# Side-chain swaps in a nanobody against a plasmid stabilization system protein

Target, plasmid stabilization system protein: MSFQVRLNKKIRSILFSLPRSHQVRIGGLIDKLSENPYPSKARFVAISSANFDIKKCKGHQTRFRVQLGEYRLIYEVDEPNQLVLILKLDTRGDAY

Starting nanobody (both chains numbered sequentially): QVQLQESGGGLVQPGGSLRLSCTASESTGRILFMGWYRQISGKERELVARIYPALGVTDYSDSVKGRFTITRDNTKNTVYLQMNSLKRGDTAVYYCNALVLVETEFQHIWGQGTQVTVSS

Here is the predicted structure of the unmutated complex.
């Protein structure tokens, strides 16, 4: 059984404004989160284009972050409802 | 909502070729990618090939590079997997797969699967 992944209108807009390589990587991330939204345990994988550095957010049991080059994606897992909510997609250089 | 119609599987000798096709029904969302996974008996399901239609990008597993080609018919929401130089190790059930974003919800859509058997 897979997880349903959702975002909001603001994050959708950011996603489709990203460079091509980032959009491809995020597509792969959505695939990974749908199957297993948790950090991978020890497993040898010969080659994976979908290898993601997922870390749990401090002070939260169900909130995680993924570094995607210049961007950071934060999501929350609602396991009882089989749902992943993308909460934030930080565009770190945009404060200028 | 979105449904996938698959065709093209079958029995073929080693070295032979097959072409799989997969058509997505009408969609009110944006297709992020379409492609194929396969499940070799006794193994986990694995990615074979995918195409990101809006970006014109394709991705292949290492085990099929150079032998399989995924293409899209822009007019029909249809993708094709041309499988050449087939080996006995390619025997598997091949599942068409699409990721579609409808408004703010990603939908992961799977076909029913198509058996490909490479045997003498």
């Amino acid at each position: 059984m897979s997880f349903q992944v959702r975002l909001n209108k603001k994050i959708r807009s950011i996603l489709f404004s990203l460079p091509r390589s980032h959009q491809v990587r995020i597509g792969g991330l959505i695939d990974k989160l749908s199957e297993n939204p948790y950090p991978s345990k020890a497993r040898f994988v010969a080659i994976s284009s979908a290898n993601f550095d997922i870390k749990k957010c401090k002070g939260h049991q169900t909130r995680f972050r993924v570094q995607l080059g210049e961007y950071r994606l934060i999501y929350e897992v609602d396991e009882p409802n089989q749902l992943v909510l993308i909460l934030k997609l930080d565009t770190r250089g945009d404060a200028y | 909502q979105v449904q996938l119609q698959e065709s093209g599987g079958g029995l073929v000798q080693p070295g032979g070729s097959l072409r799989l096709s997969c058509t997505a029904s009408e969609s009110t969302g944006r297709i992020l990618f379409m492609g194929w996974y396969r499940q070799i008996s006794g193994k986990e399901r694995e990615l074979v090939a995918r195409i990101y239609p809006a970006l014109g990008v394709t991705d292949y597993s290492d085990s099929v590079k150079g032998r399989f080609t995924i293409t899209r018919d822009n007019t029909k929401n249809t993708v094709y997997l041309q499988m050449n130089s087939l080996k006995r190790g390619d025997t598997a059930v091949y599942y068409c797969n699409a990721l579609v974003l409808v408004e703010t919800e990603f939908q992961h859509i799977w076909g029913q699967g198509t058996q490909v058997t490479v045997s003498s």

All structures and effects on binding here are a model's plausible guesses, not measurements.

## Trial 1: L55H+L101I

In the binder's CDR2, Leu55 touches the target's Arg20 and Gln23. In CDR3, Leu101 touches target Arg12 and Phe16. Tighter or looser binding after L55H+L101I?

Prediction: Much looser. The model cannot place this variant reliably. Histidine adds polarity and isoleucine branches nearer the backbone, so either could spoil the fit. The starting sequence remains the working design.

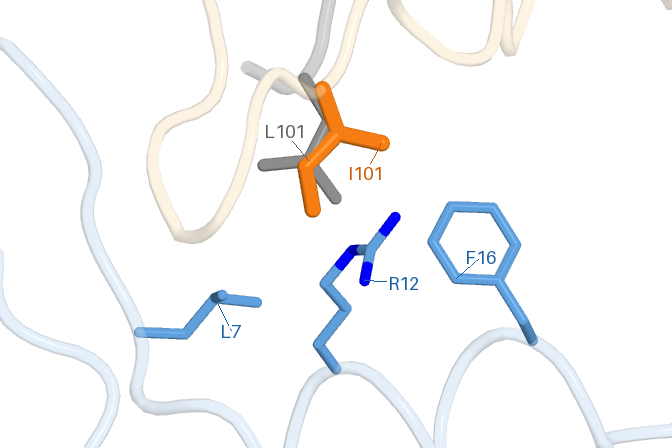
L101I by target Leu7, Arg12 and Phe16, with the old side chain gray, the new one orange and target residues blue. These views use one predicted model apiece and draw its polar contacts as dashes; the description keeps to bonds found in a majority of the models.

## Trial 2: Y52I+L101M

Binder Tyr52, in CDR2, rests against target Val24 and hydrogen-bonds to its backbone. Leu101 meets target Arg12 and Phe16. Before Y52I+L101M goes on an order sheet, does it hurt binding?

Prediction: Yes, binding suffers badly, and the pose is uncertain. Isoleucine cannot make tyrosine's hydrogen bond, and methionine is more flexible than leucine, but their effects cannot be separated. Neither is kept.

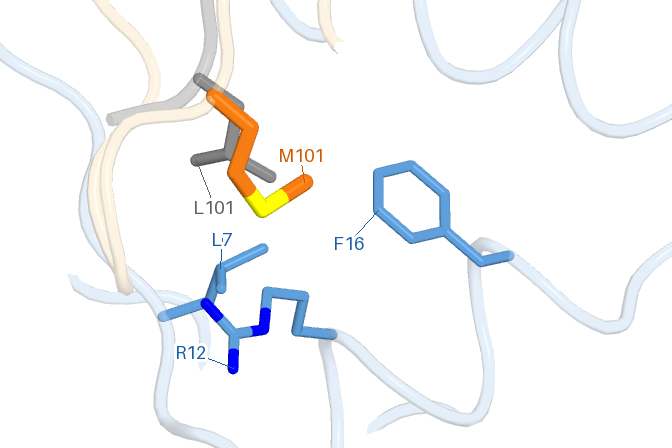
L101M by target Leu7, Arg12 and Phe16.

## Trial 3: R30K

Binder Arg30, in CDR1, lies against target Phe16. Does the R30K variant bind more tightly than the working design?

Prediction: No, less tightly, with no dependable pose. Lysine keeps the charge, so arginine's flat guanidinium group may be what suits the aromatic ring. Arg30 stays.

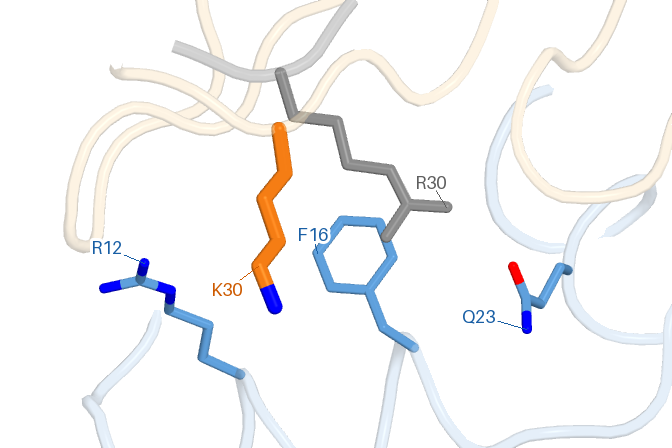
R30K by target Arg12, Phe16 and Gln23.

## Trial 4: R30T

The same arginine beside target Phe16 becomes a small, neutral threonine. Would R30T strengthen the binder's grip?

Prediction: No, it weakens the grip and leaves the placement in doubt. Threonine probably offers the ring too little surface. The swap is dropped.

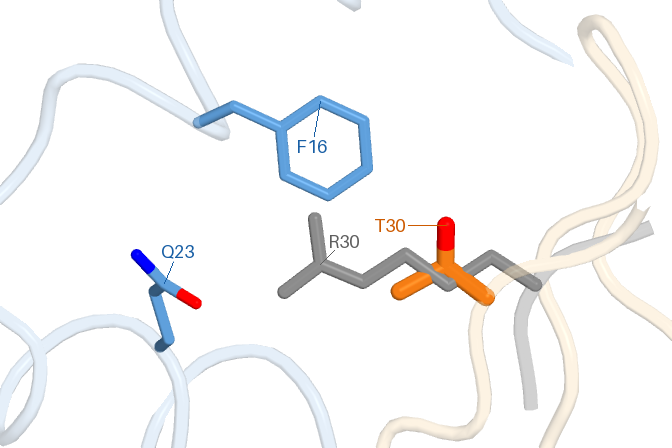
R30T by target Phe16 and Gln23.

## Trial 5: R50K+Y52R

In CDR2, binder Arg50 forms a salt bridge with target Asp31, while Tyr52 contacts target Val24 and its backbone. If R50K+Y52R were the only difference from the working design, would binding remain the same?

Prediction: No, it would fall sharply, and no trustworthy complex emerges. Lysine may bridge less well, or arginine's charge may sit poorly beside valine. Both swaps are discarded.

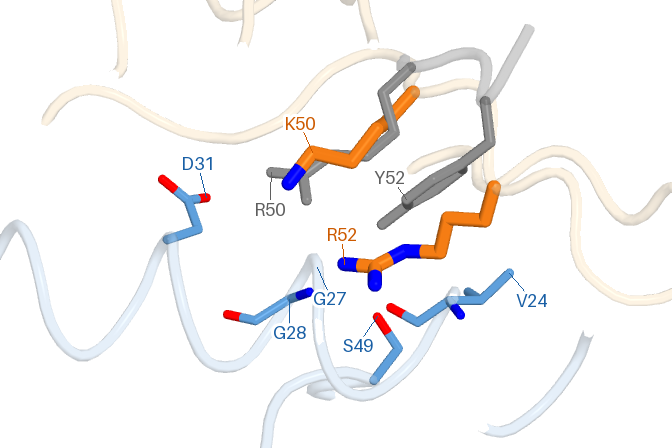
R50K+Y52R laid onto the earlier design's pose, by target Val24, Gly27, Gly28, Asp31 and Ser49.

## Trial 6: F33Y

Binder Phe33, in CDR1, covers Gly27 and Asp31 on a target helix. Would F33Y likely compromise the binder's hold?

Prediction: Unlikely; the hold probably tightens. Tyr33 keeps both contacts and adds a hydrogen bond to Asp31. Elsewhere, binder Ala54 gains a backbone hydrogen bond to target Arg20, and binder Thr104 loses touch with target Asn8. The likely benefit is a hydroxyl that pairs with the carboxylate while the ring stays in place. F33Y joins the working design.

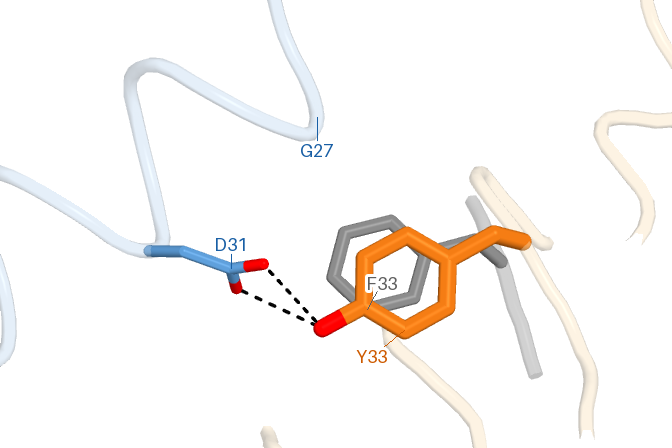
F33Y by target Gly27 and Asp31.

## Trial 7: F106H

Binder Phe106, in CDR3, makes a backbone-to-backbone hydrogen bond with target Val5 and nestles among Val5, Leu7 and Ile30. Tighter or looser binding after F106H?

Prediction: Far looser, with the binding mode unresolved. A smaller, polar ring presumably suits this hydrophobic patch poorly. Phe106 stays.

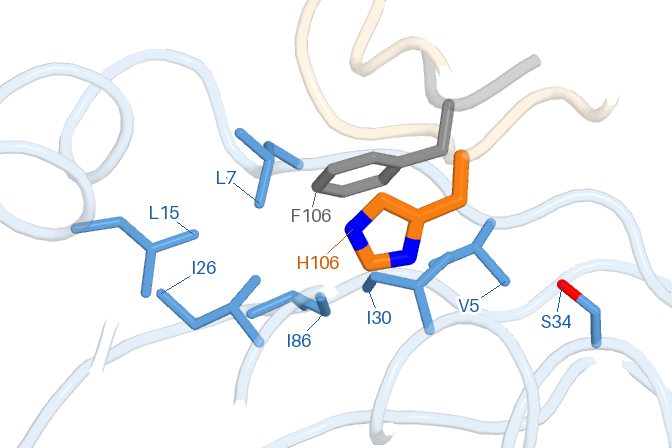
F106H laid onto the earlier design's pose, by target Val5, Leu7, Leu15, Ile26, Ile30, Ser34 and Ile86.

## Trial 8: L55V

Binder Leu55 now touches target Arg20 and Val24. Before ordering L55V, should we expect it to hurt binding?

Prediction: No, it helps. Val55 touches only Arg20, and binder Val57 takes up contact with Val24. Binder Ala54 loses its hydrogen bond to Arg20, and binder Leu99 loses contact with target Gly27. A shorter side chain may let CDR2 settle better, though the contacts do not clearly explain the gain. L55V is carried forward with F33Y.

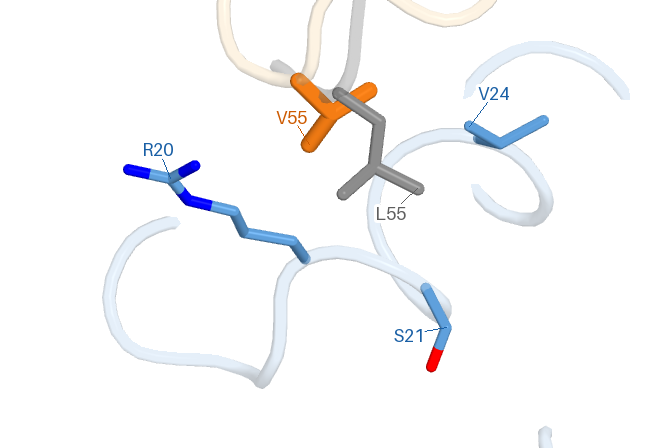
L55V by target Arg20, Ser21 and Val24.

## Trial 9: R30Q+L99Y

Binder Arg30 leans on target Phe16, and Leu99, in CDR3, on target Ile30. Does the R30Q+L99Y variant bind more tightly than the working design?

Prediction: No, much less tightly, and its position is uncertain. Glutamine lacks the guanidinium group, and tyrosine may crowd Ile30. Either could be responsible, and neither is kept.

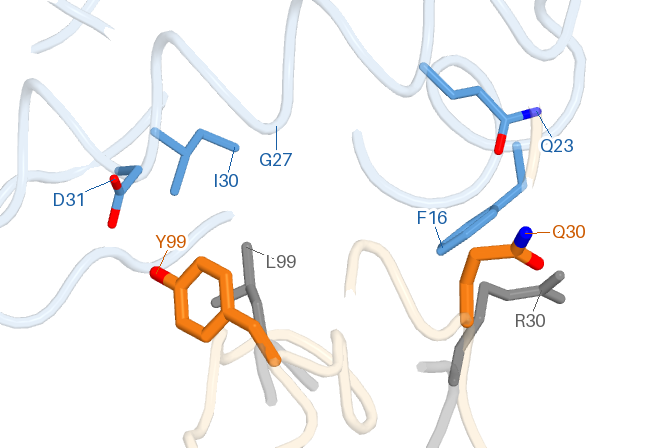
R30Q+L99Y by target Phe16, Gln23, Gly27, Ile30 and Asp31.

## Trial 10: T104V

Binder Thr104, in CDR3, makes a backbone-to-backbone hydrogen bond with target Leu7 and touches Leu7 and Lys9. Would T104V strengthen the grip?

Prediction: No, binding stays roughly where it was. The similarly shaped valine keeps all these contacts, suggesting that the hydroxyl adds little. The working design retains threonine.

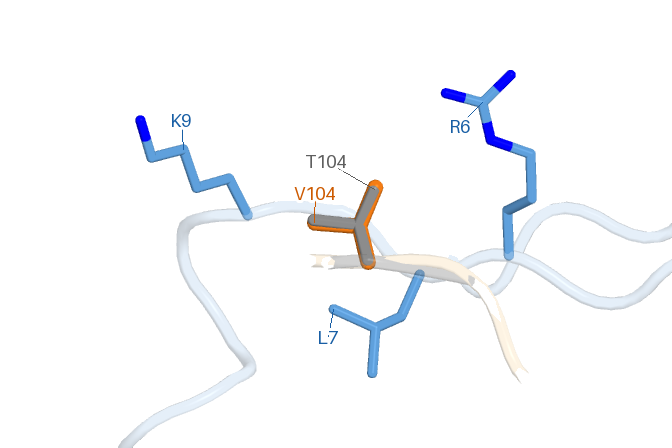
T104V by target Arg6, Leu7 and Lys9.

## Trial 11: L101D

Binder Leu101 now sits against target Leu7, Arg12 and Phe16. If L101D were the only change, would binding remain the same?

Prediction: No, it would drop steeply, with no convincing pose. Despite the nearby arginine, this site seems to need a well-fitting nonpolar side chain, and burying a carboxylate is costly. Leu101 stays.

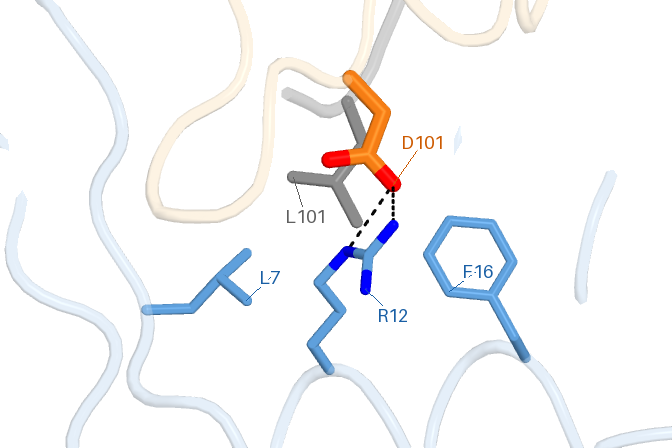
L101D by target Leu7, Arg12 and Phe16.

## Trial 12: E103D

Binder Glu103, in CDR3, hydrogen-bonds through its backbone to target Arg12. Would E103D likely compromise the hold?

Prediction: Unlikely; the hold probably stays the same. Asp103 keeps the bond and the charge, and side-chain length presumably matters little to a backbone contact. The swap is not adopted.

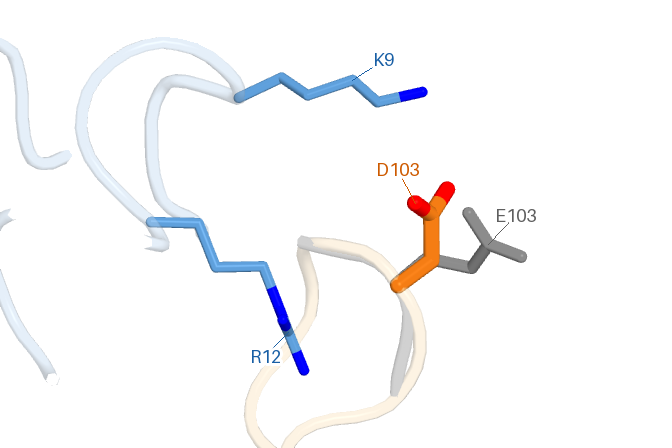
E103D by target Lys9 and Arg12.

## Trial 13: R30G

Glycine removes the binder side chain that lies against target Phe16. Tighter or looser binding after R30G?

Prediction: Looser. Gly30 only grazes target Arg12 and Phe16. As with lysine and threonine, the loss of arginine's broad face against the ring is a plausible cause. Arg30 is retained.

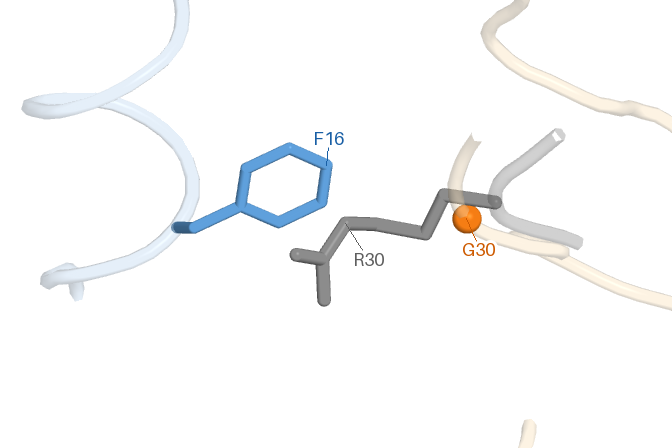
R30G by target Phe16.

## Trial 14: Y52I+L101I

Binder Tyr52 currently rests on target Val24, and Leu101 on target Leu7, Arg12 and Phe16. Before ordering Y52I+L101I, should we expect it to hurt binding?

Prediction: Yes, severely, and the model settles on no reliable arrangement. Both positions stay hydrophobic, which hints that shape matters at one or both. Neither swap is tested alone, and both are set aside.

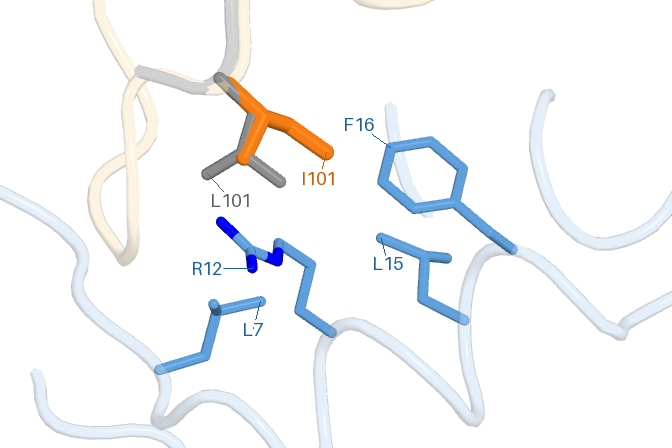
L101I by target Leu7, Arg12, Leu15 and Phe16.

## Trial 15: M34Q+V57A

Binder Met34, in CDR1, has no steady target contact, while Val57, in CDR2, touches target Val24. Does the M34Q+V57A variant bind more tightly than the working design?

Prediction: Yes, more tightly. Gln34 also makes no steady contact, and Ala57 touches target Arg20. Binder Tyr52 gains contact with target Gln23 and regains its hydrogen bond to the Val24 backbone. Binder Phe106 reaches target Leu15, while binder Glu103 loses its bond to target Arg12. Alanine may give CDR2 room to shift, or glutamine may act indirectly through the fold, so neither earns sole credit. Both join the working design.

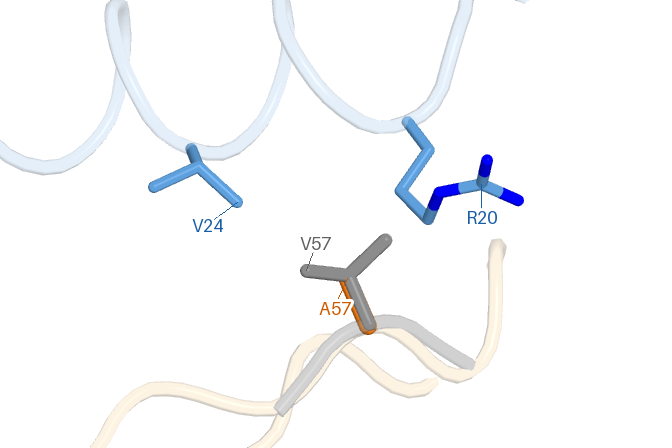
V57A by target Arg20 and Val24, with the old binder laid onto the new pose.

## Trial 16: T104V

In the updated working design, binder Thr104 still pairs with the target's Leu7 backbone and touches Leu7 and Lys9. Would T104V strengthen the grip now?

Prediction: No, binding is about unchanged. Val104 preserves those contacts, although binder Asp59 loses touch with target Ile47. Again the hydroxyl appears dispensable, and the swap is not carried forward.

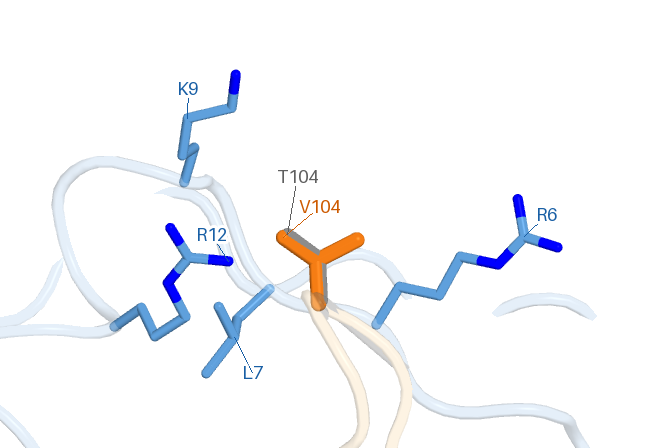
T104V by target Arg6, Leu7, Lys9 and Arg12.

## Trial 17: H108F

Binder His108, in CDR3, hydrogen-bonds to target Asp31. If H108F were the only change, would binding remain the same?

Prediction: Yes, about the same. Phe108 gives up the bond but lies against target Ile30, Asp31 and Ser34, and the added packing may offset the loss. His108 stays.

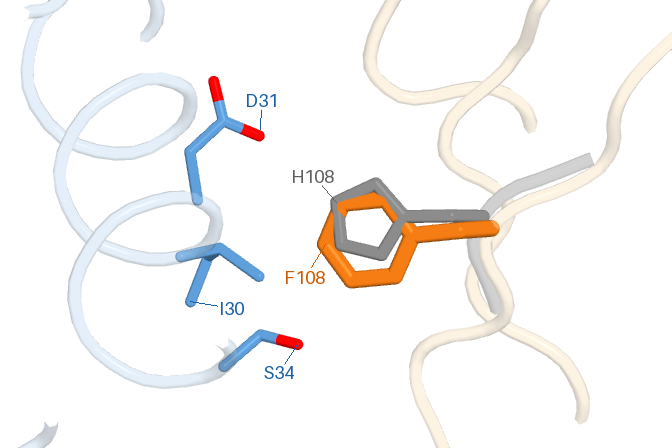
H108F by target Ile30, Asp31 and Ser34.

## The resulting design

The best design overall carries F33Y+M34Q+L55V+V57A. It is predicted to bind far better than the start, and its interface is modelled with confidence.

Final nanobody: QVQLQESGGGLVQPGGSLRLSCTASESTGRILYQGWYRQISGKERELVARIYPAVGATDYSDSVKGRFTITRDNTKNTVYLQMNSLKRGDTAVYYCNALVLVETEFQHIWGQGTQVTVSS

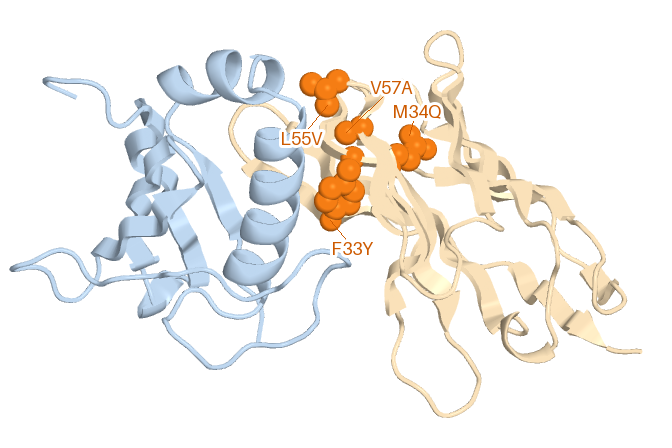
The final complex, with the target pale blue, the binder pale orange and side chains that differ from the start as orange spheres.

## What this target wants from a binder

The predictions favor hydrophobic CDR3 side chains at the core: Phe106 against target Val5, Leu7, Leu15 and Ile30, and Leu101 against target Leu7, Arg12 and Phe16. Backbone bonds from binder positions 104 and 106 secure the target's strand, and Arg30 is preferred beside target Phe16.

Around target Asp31, they favor hydrogen-bond donors: binder Tyr33, alongside Arg50's salt bridge and His108. Near target Arg20, Gln23 and Val24, the favored CDR2 combines Tyr52 with the smaller Val55 and Ala57, though Ala57 is tested only with Gln34.

Binder Asp103, Val104 and Phe108 appear tolerated. The predictions argue against histidine at 106, aspartate at 101, and lysine, threonine or glycine at 30. Replacing Arg50, Tyr52 or Leu99 also looks risky, but that evidence comes only from paired swaps.